The target is the cyclic nucleotide-binding domain from Gammaproteobacteria, possibly one domain of a longer protein.

Target sequence: MGTQLITRITELRAVELLSRAPLFKTLTSEDKRRFASTPGLFRFAKAGNSFIEQGEGDYSIYVVMTGRARILKDGVHVADVEAGQFVGEVAFILREPRTATVLAATDMILLKIDAENFVKLPIRAREIMKDKIIEGLEHRIAHMNDEIKRYRTEAEAQSDEPQDEDGKPAA
Starting minibinder: MSEVELLVADEERDFSKLAKMYAPQKVFREKQKEYEKEFERLLEKLRNAKNDKEVGEATFEILRLLVQMNADVAEELAKELQ

Here is the predicted structure of the unmutated complex.
């Protein structure tokens, strides 16, 4: 049931775990030590246990450090989560009930970060999380901008010959 | 300029860049005053942050606004496709 706080992790072991994660490769050793001191950060989830329950009001975001998880919506397996990925970001950001259950497919080591601890993270770690969330939003809005431009072009073509070309963003 | 002030400037640039990506959207133009008013209020909160904790709080609120803006655009796009 849920996760277990990893209580016997040494500072050295915690820094080693953070250093092996590509997500945090830009942190200095000092930042990793400060990040690792976050209360309740490192969590263990046993294979077969859920650590996010659909309908629950727990608004923590989780980072998968090792292992794999499965996302279930209404009992149906809809996606997998791999090491290096975030899960639970929507409820974390919007403070809405969980829309899916996340089940550990293997034994897992997770970082658990709630909003209170997010604001207390070392600046660099918080910036890394912010950057990943922004990257996701940028990709979504860029895709939606392309969809709108494509539909607008198709609508104009059905009324007349193309009146202007839709430009695509340069990469 | 203090470390906090440098961080604030960097974050404001990143958030402003992302916010500009919503400008082509029809729903953003229709709600432009609401989004810009709240975005500017939160940027002012970020600019007035005095320490790392206050920066983190403002950062979180701005992320929330941007996620909401994204959701609003997605909802409007879904309606237009019907």
């Amino acid at each position: 049931m849920g996760t277990q706080l990893i209580t016997r992790i040494t500072e050295l072991r915690a820094v080693e775990l953070l250093s092996r994660a590509p997500l945090f490769k830009t942190l200095t050793s000092e930042d990793k030590r400060r990040f690792a001191s976050t209360p309740g950060l490192f969590r263990f989830a046993k294979a077969g246990n859920s650590f996010i329950e659909q309908g629950e009001g727990d608004y923590s975001i989780y980072v998968v450090m090792t292992g794999r998880a499965r996302i279930l919506k209404d009992g149906v397996h809809v996606a997998d989560v791999e090491a290096g990925q975030f899960v639970g970001e929507v409820a974390f950001i919007l403070r809405e009930p969980r829309t899916a259950t996340v089940l550990a497919a293997t034994d897992m080591i997770l970082l658990k970060i709630d909003a209170e601890n997010f604001v207390k993270l070392p600046i660099r770690a918080r910036e890394i999380m912010k950057d990943k969330i922004i990257e996701g939003l940028e990709h979504r809005i860029a895709h939606m901008n392309d969809e709108i431009k494509r539909y607008r072009t198709e609508a104009e073509a059905q009324s007349d010959e193309p009146q202007d070309e839709d430009g695509k963003p340069a990469a | 300029m203090s470390e906090v002030e440098l961080l604030v400037a960097d974050e404001e640039r990143d958030f402003s860049k992302l916010a500009k990506m919503y400008a082509p959207q029809k729903v953003f133009r229709e709600k432009q005053k609401e989004y810009e008013k709240e975005f500017e209020r939160l940027l002012e909160k970020l600019r007035n942050a005095k320490n790392d904790k206050e920066v983190g709080e403002a950062t979180f609120e701005i992320l929330r606004l941007l996620v909401q803006m994204n959701a609003d655009v997605a909802e409007e796009l879904a309606k237009e496709l019907q």

Every structure and every binding verdict below is computed by structure prediction; none has been measured.

## Q25E and L77M

Problem: What happens when a loop glutamine gains a negative charge (Q25E) while a helix 4 leucine becomes methionine (L77M)?

Solution: The double variant underperforms the incumbent in silico by a wide margin, so the starting design stays. There, Gln25 hydrogen-bonds to the target's Asn145, and Leu77 rests against the target's Met144 and Ile148. With both replacements, the prediction settles on no reliable placement. The new charge beside neutral Asn145 may contribute, but the pair can't be separated.

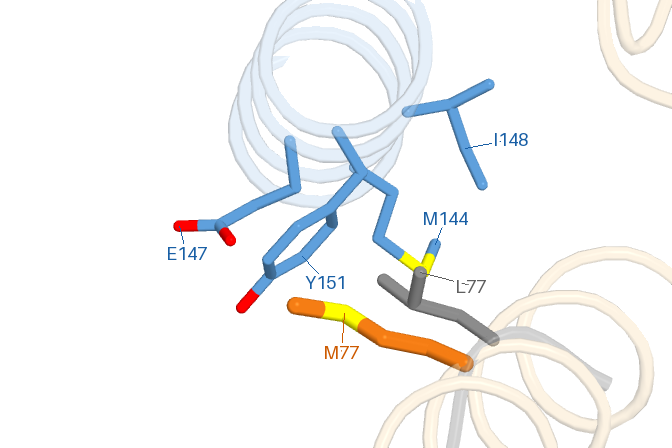
Close-up of L77M, with the variant laid onto the earlier design's pose: old side chain gray, new one orange, and the target's Met144, Glu147, Ile148 and Tyr151 blue. Dashes in these pictures mark polar contacts in a single prediction; the description keeps to bonds found in a majority of the models.

## E80K

Problem: Glu80 sits near the end of helix 4. Does reversing its charge with E80K change the outcome?

Solution: Hardly at all: the variant matches the incumbent in silico, and the starting design is kept. Glu80 only grazes the target's Ile148, while Lys80 only grazes the target's Tyr151. With so little contact on either side of the change, the charge probably has little to act on.

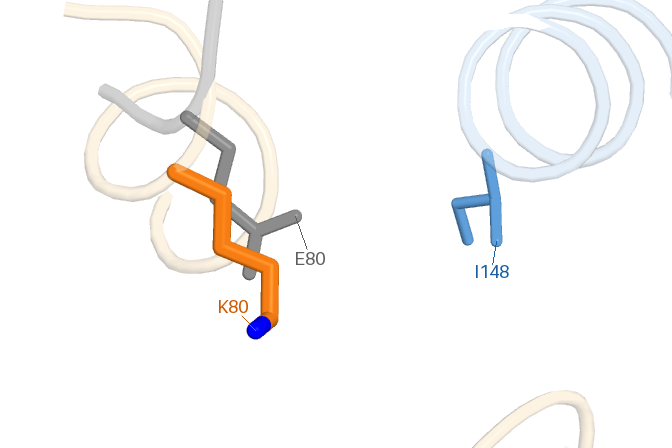
Close-up of E80K, with the target's Ile148.

## L18Q and N70D

Problem: How does the binder fare when a helix 2 leucine turns polar (L18Q) and a helix 4 asparagine turns acidic (N70D)?

Solution: This variant falls far short of the incumbent in silico, and the starting design stays. Leu18 lies against the target's Ile134, Leu137 and Glu138; Asn70 packs on Leu137, and its side chain hydrogen-bonds to that residue's backbone. The double variant has no trustworthy modelled pose. Putting a polar side chain among greasy neighbors is a plausible cost of L18Q, though N70D may share the blame.

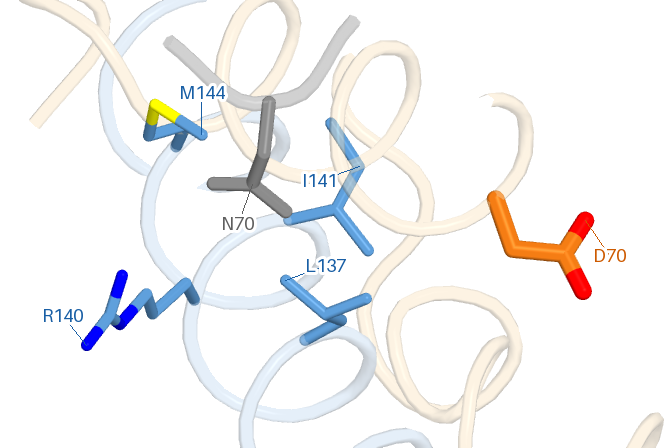
Close-up of N70D, with the variant laid onto the earlier design's pose, and the target's Leu137, Arg140, Ile141 and Met144.

## L7N

Problem: Can helix 1 trade a greasy side chain for a polar one through L7N?

Solution: Probably not without loss: the variant probably underperforms in silico, and the incumbent remains the starting design. Leu7 packs against the target's Ile123 and Glu127, whereas Asn7 holds no lasting contact. The likely reason is polarity, since asparagine is a poorer match than leucine for greasy Ile123.

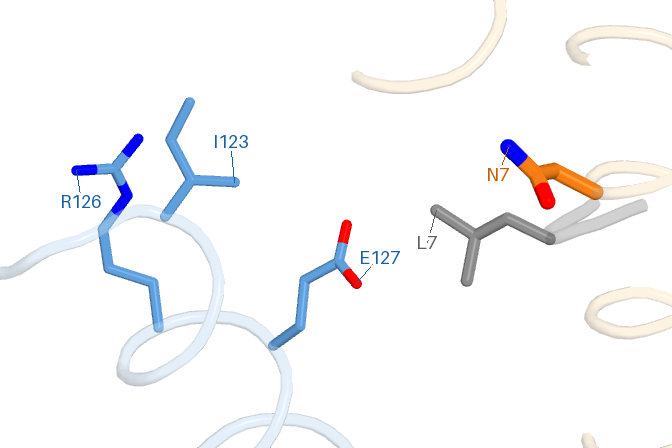
Close-up of L7N, with the target's Ile123, Arg126 and Glu127.

## V67Q and E80Q

Problem: What do two glutamines do on helix 4, one replacing a valine (V67Q) and the other a glutamate (E80Q)?

Solution: Together they underperform the incumbent in silico by a large margin, leaving the starting design in place. Val67 nestles against the target's Ile93, Leu94 and Leu137; Glu80 makes only a glancing contact with Ile148. No dependable pose emerges for the pair. A longer, polar side chain at 67 suits that greasy patch poorly, which may explain much of the drop, but neither replacement is isolated.

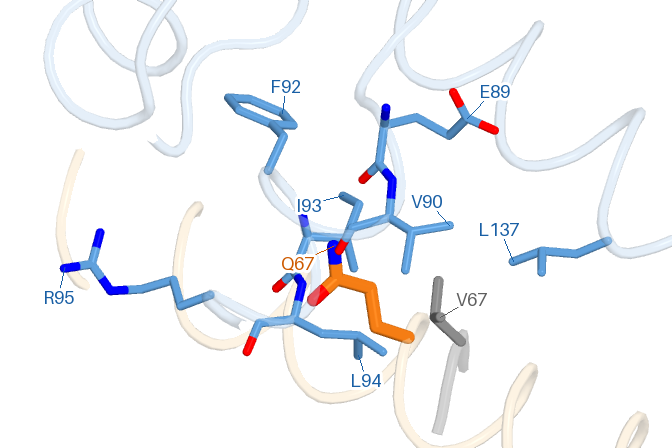
Close-up of V67Q, with the variant laid onto the earlier design's pose, and the target's Glu89, Val90, Phe92, Ile93, Leu94, Arg95 and Leu137.

## G56K and L77I

Problem: Helix 4 takes a large, charged residue in place of glycine (G56K) and a branched one in place of leucine (L77I). Is the result better or worse?

Solution: Much worse: the variant underperforms in silico by a wide margin, and the starting design remains the incumbent. Gly56 sits lightly by the target's Phe118, Val119 and Arg126, and Leu77 packs on Met144 and Ile148. The modelled pose is again unreliable. Lysine's bulk and its positive charge near Arg126 may be to blame, but L77I changes at the same time.

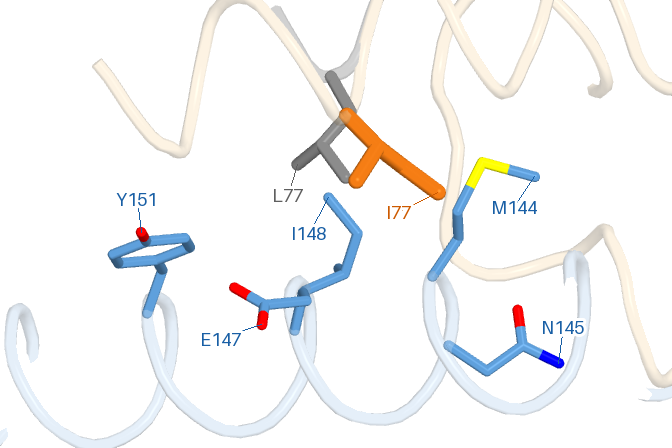
Close-up of L77I, with the variant laid onto the earlier design's pose, and the target's Met144, Asn145, Glu147, Ile148 and Tyr151.

## P24K

Problem: Pro24 lies in the loop after helix 2. Does a long, charged side chain serve better there, as in P24K?

Solution: The variant plainly underperforms the incumbent in silico, so proline stays. Pro24 brushes the target's Asn145, but Lys24 finds no stable partner, and neighboring Gln25 loses its hydrogen bond to Asn145. A charged chain with no partner probably offers little in exchange for those contacts.

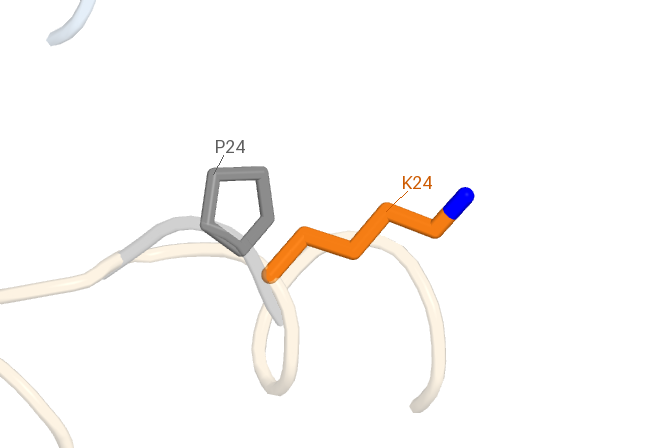
Close-up of P24K, with the old binder laid onto the new pose and no target residue close enough to be drawn.

## L18I

Problem: L18I keeps the side chain on helix 2 greasy and the same size, altering only its branching. Does that matter?

Solution: Not noticeably. The variant and the incumbent come out level in silico, and the starting design is retained. Leucine and isoleucine both pack on the target's Ile134, Leu137 and Glu138. Equal size and greasiness probably account for the tie.

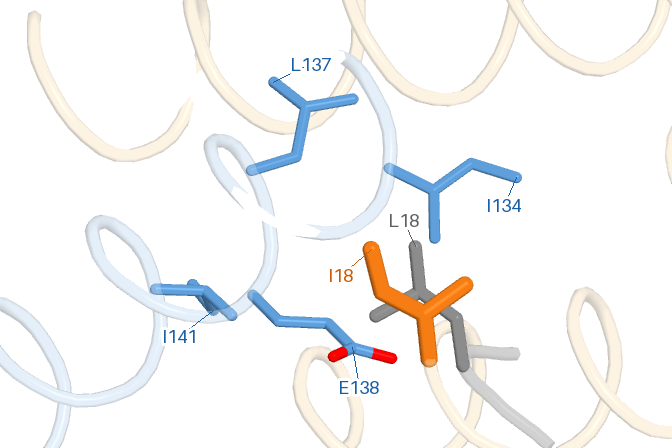
Close-up of L18I, with the target's Ile134, Leu137, Glu138 and Ile141.

## E3P and P24A

Problem: One replacement puts a proline into helix 1 (E3P); the other trims the loop proline to alanine (P24A). Where does that leave the binder?

Solution: Behind the incumbent, as the variant underperforms in silico and the starting design stays. Position 3 has no lasting target contact before or after. Ala24 loses proline's light touch on the target's Asn145, perhaps because it is smaller. Elsewhere, Leu63 comes off Ile133, and Arg64 moves away from like-charged Arg95. The contacts don't show which replacement costs more.

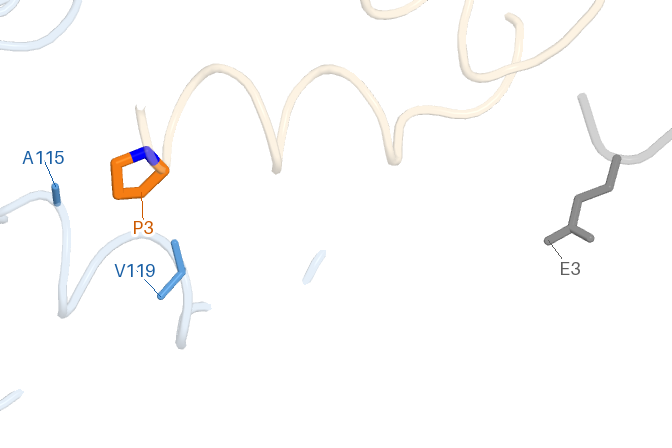
Close-up of E3P, with the old binder laid onto the new pose, and the target's Ala115 and Val119.

## D52E

Problem: D52E preserves the negative charge on helix 4 but lengthens the side chain. Is charge alone enough?

Solution: It isn't: the variant underperforms the incumbent in silico, and the starting design holds. Asp52 forms a salt bridge with the target's Arg126 and packs on Ile123; Glu52 keeps neither. New contacts from Leu77 to Val78 and from the backbone of Glu80 to Tyr151 don't make up the difference. The extra length probably fits this spot badly.

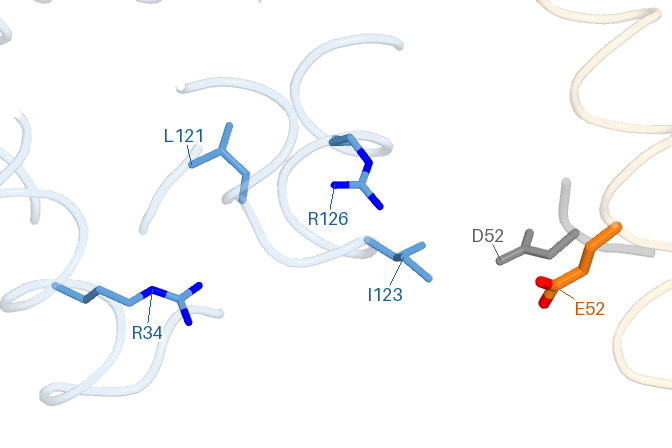
Close-up of D52E, with the target's Arg34, Leu121, Ile123 and Arg126.

## E11L and L63A

Problem: Helix 1 swaps an acid for a greasy residue (E11L) while helix 4 gives up bulk (L63A). What is the net effect?

Solution: A loss, with the variant underperforming in silico and the starting design still the incumbent. Leu11 still packs on the target's Lys130 but no longer on Glu127, whose like charge sits close to Glu11. Ala63 loses leucine's packing on Ile133 and merely skims Ile93. The smaller side chain is a likely cost, though the two effects stay entangled.

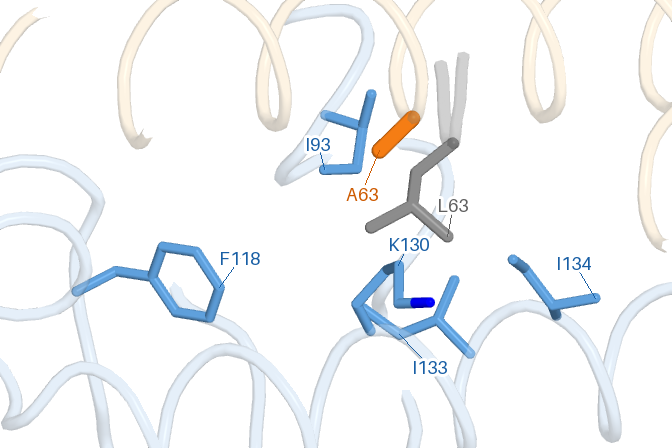
Close-up of L63A, with the target's Ile93, Phe118, Lys130, Ile133 and Ile134.

## K53E

Problem: Lys53 is near the start of helix 4. What follows from reversing its charge with K53E?

Solution: The variant outperforms the incumbent in silico by a wide margin and becomes the new incumbent. The contacts don't explain why. Lys53 scarcely reaches the target's Val119, and Glu53 has no steady contact at all. Elsewhere, Asn70 gains a hydrogen bond to Arg140 and Leu77 gains packing on Ile141, while Asp10 comes near like-charged Glu127 and Gln25 loses its bond to Asn145.

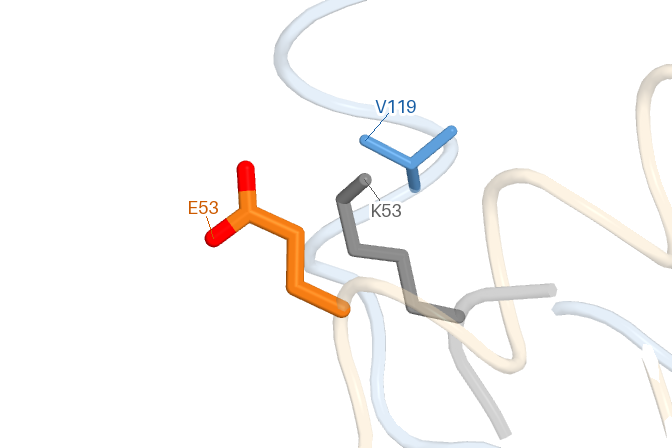
Close-up of K53E, with the target's Val119.

## A74I

Problem: With Glu53 in place, does a bulkier greasy side chain on helix 4, A74I, add anything?

Solution: By itself it underperforms the incumbent in silico, so the K53E design stays. Ala74 packs on the target's Met144; Ile74 reaches Val78, Arg140 and Ile141 instead. Arg64, Val67 and Glu75 also gain contacts, while Leu7 loses its packing on Glu127. More contacts don't mean a better prediction here, and the contacts leave the drop unexplained.

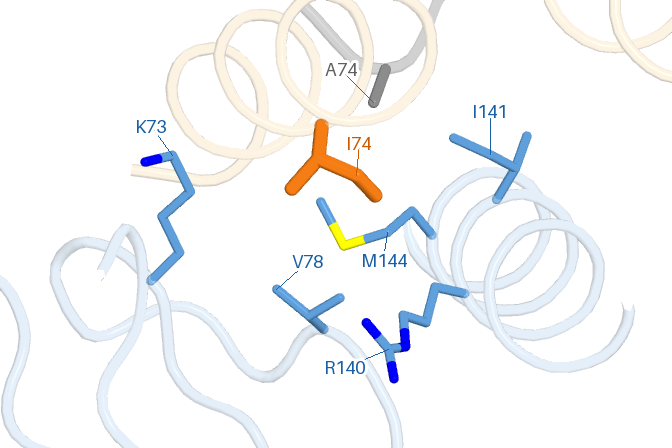
Close-up of A74I, with the target's Lys73, Val78, Arg140, Ile141 and Met144.

## D10S and A74I

Problem: What if A74I is joined by D10S, which removes a negative charge from helix 1?

Solution: This variant outperforms the incumbent in silico and takes its place. Asp10 sits near the target's like-charged Glu127; Ser10 makes no steady contact. Ile74 now packs on Lys73 and Met144. The pose shifts, bringing Arg13 onto Ile134, Pro24 onto Asn145, and Met21's backbone into a hydrogen bond with Asn145. Since A74I alone falls short, D10S appears to help when Ile74 is present. Less negative charge near Glu127 may be why, but D10S is never tested alone.

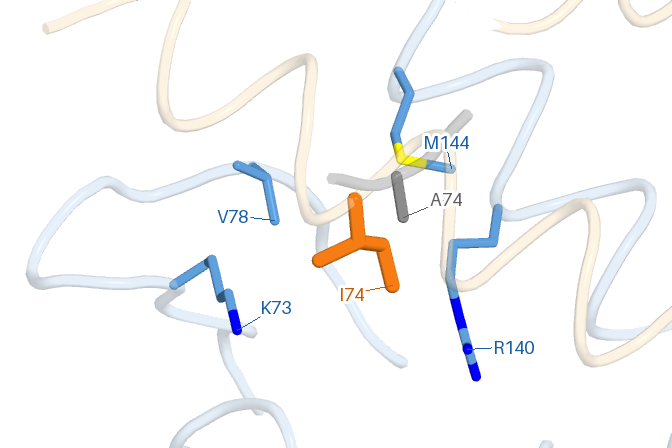
Close-up of A74I in the double variant, with the old binder laid onto the new pose, and the target's Lys73, Val78, Arg140 and Met144.

## V67A

Problem: V67A keeps helix 4 greasy at this position but makes the side chain smaller. Does size count?

Solution: It seems to: the variant underperforms in silico, and the incumbent carrying K53E, D10S and A74I stays. Val67 packs on the target's Glu89, Val90, Ile93 and Leu94, while Ala67 keeps only the last two. Lost bulk is the likely reason. Glu11's salt bridge with Lys130 and Arg13's packing on Ile134 disappear as well.

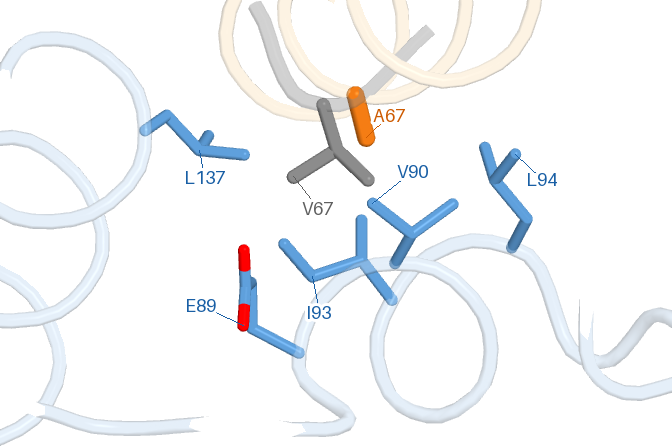
Close-up of V67A, with the target's Glu89, Val90, Ile93, Leu94 and Leu137.

## E11D

Problem: On helix 1, E11D retains the acid but shortens it. Can aspartate stand in for glutamate?

Solution: Poorly, on this prediction: the variant underperforms the incumbent in silico by a wide margin and isn't carried forward. Asp11 keeps the salt bridge with the target's Lys130 and even moves away from like-charged Glu127. Yet the pose shifts, costing Arg13's packing on Ile134 and both Met21's and Pro24's contacts with Asn145. The shorter side chain may not support the same placement.

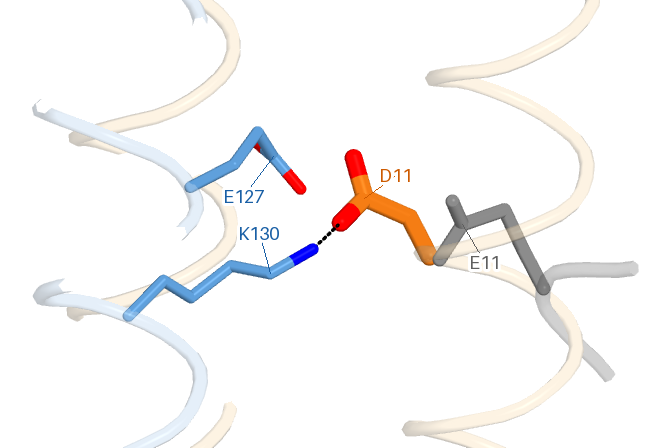
Close-up of E11D, with the target's Glu127 and Lys130.

## R29Q and E80F

Problem: Helix 3 loses a positive charge (R29Q) and helix 4 gains an aromatic ring (E80F). How does the pair do?

Solution: It underperforms in silico by a large margin, and the incumbent stands. Arg29 has no steady target contact, while Glu80 packs on the target's Ile148. The double variant yields no pose worth trusting. A bulky ring replacing an acid at 80 is one possible cause, but the contacts can't separate it from R29Q.

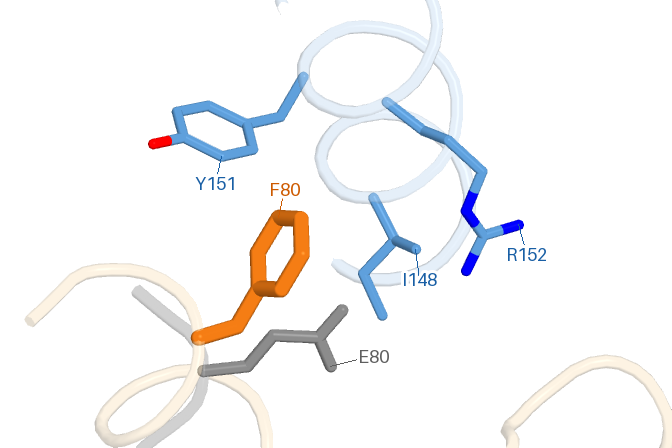
Close-up of E80F, with the target's Ile148, Tyr151 and Arg152.

## The best design

The overall best carries K53E, D10S and A74I, and outperforms the starting design in silico by a wide margin.

Final design: MSEVELLVASEERDFSKLAKMYAPQKVFREKQKEYEKEFERLLEKLRNAKNDEEVGEATFEILRLLVQMNADVIEELAKELQ

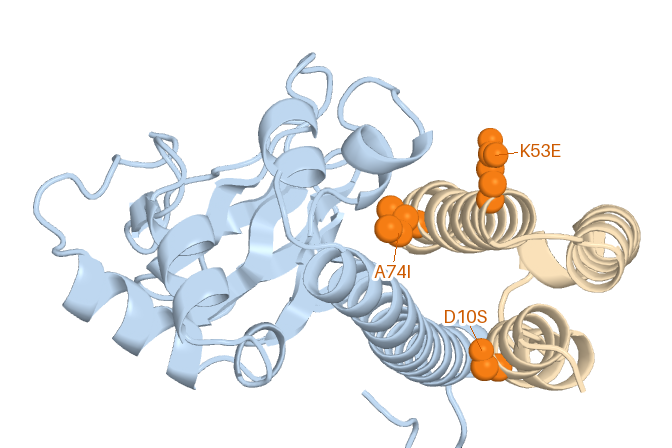
The whole final complex, with the target pale blue, the binder pale orange, and the side chains that differ from the start shown as orange spheres.

## What this target wants from a binder

The predictions favor a greasy helix 4. In the final model, Phe60, Leu63, Leu66, Val67, Val73, Ile74, Leu77 and Leu81 cover a largely greasy target surface that includes Ile93, Leu94, Ile134, Ile141, Met144 and Ile148. Position 67 favors valine's bulk over alanine. On helix 2, position 18 accepts leucine or isoleucine. Losses with polar L18Q and V67Q, or with altered Leu63 and Leu77, point the same way but come from double variants.

Polar side chains belong at particular spots. Arg64 and Asn70 hydrogen-bond to the target's backbone at Ile93 and Leu137, and Gln25 bonds to Asn145. Glu11 pairs with Lys130, and aspartate is no substitute. Pro24 is best left alone.

Avoid judging an acid by charge alone, as D52E and E11D both fail to match the original length. Extra negative charge near Glu127 is also suspect, though D10S helps only alongside Ile74 as far as tested. Finally, K53E is a reminder that a large predicted gain can come from a residue with no steady contact, for reasons the model doesn't reveal.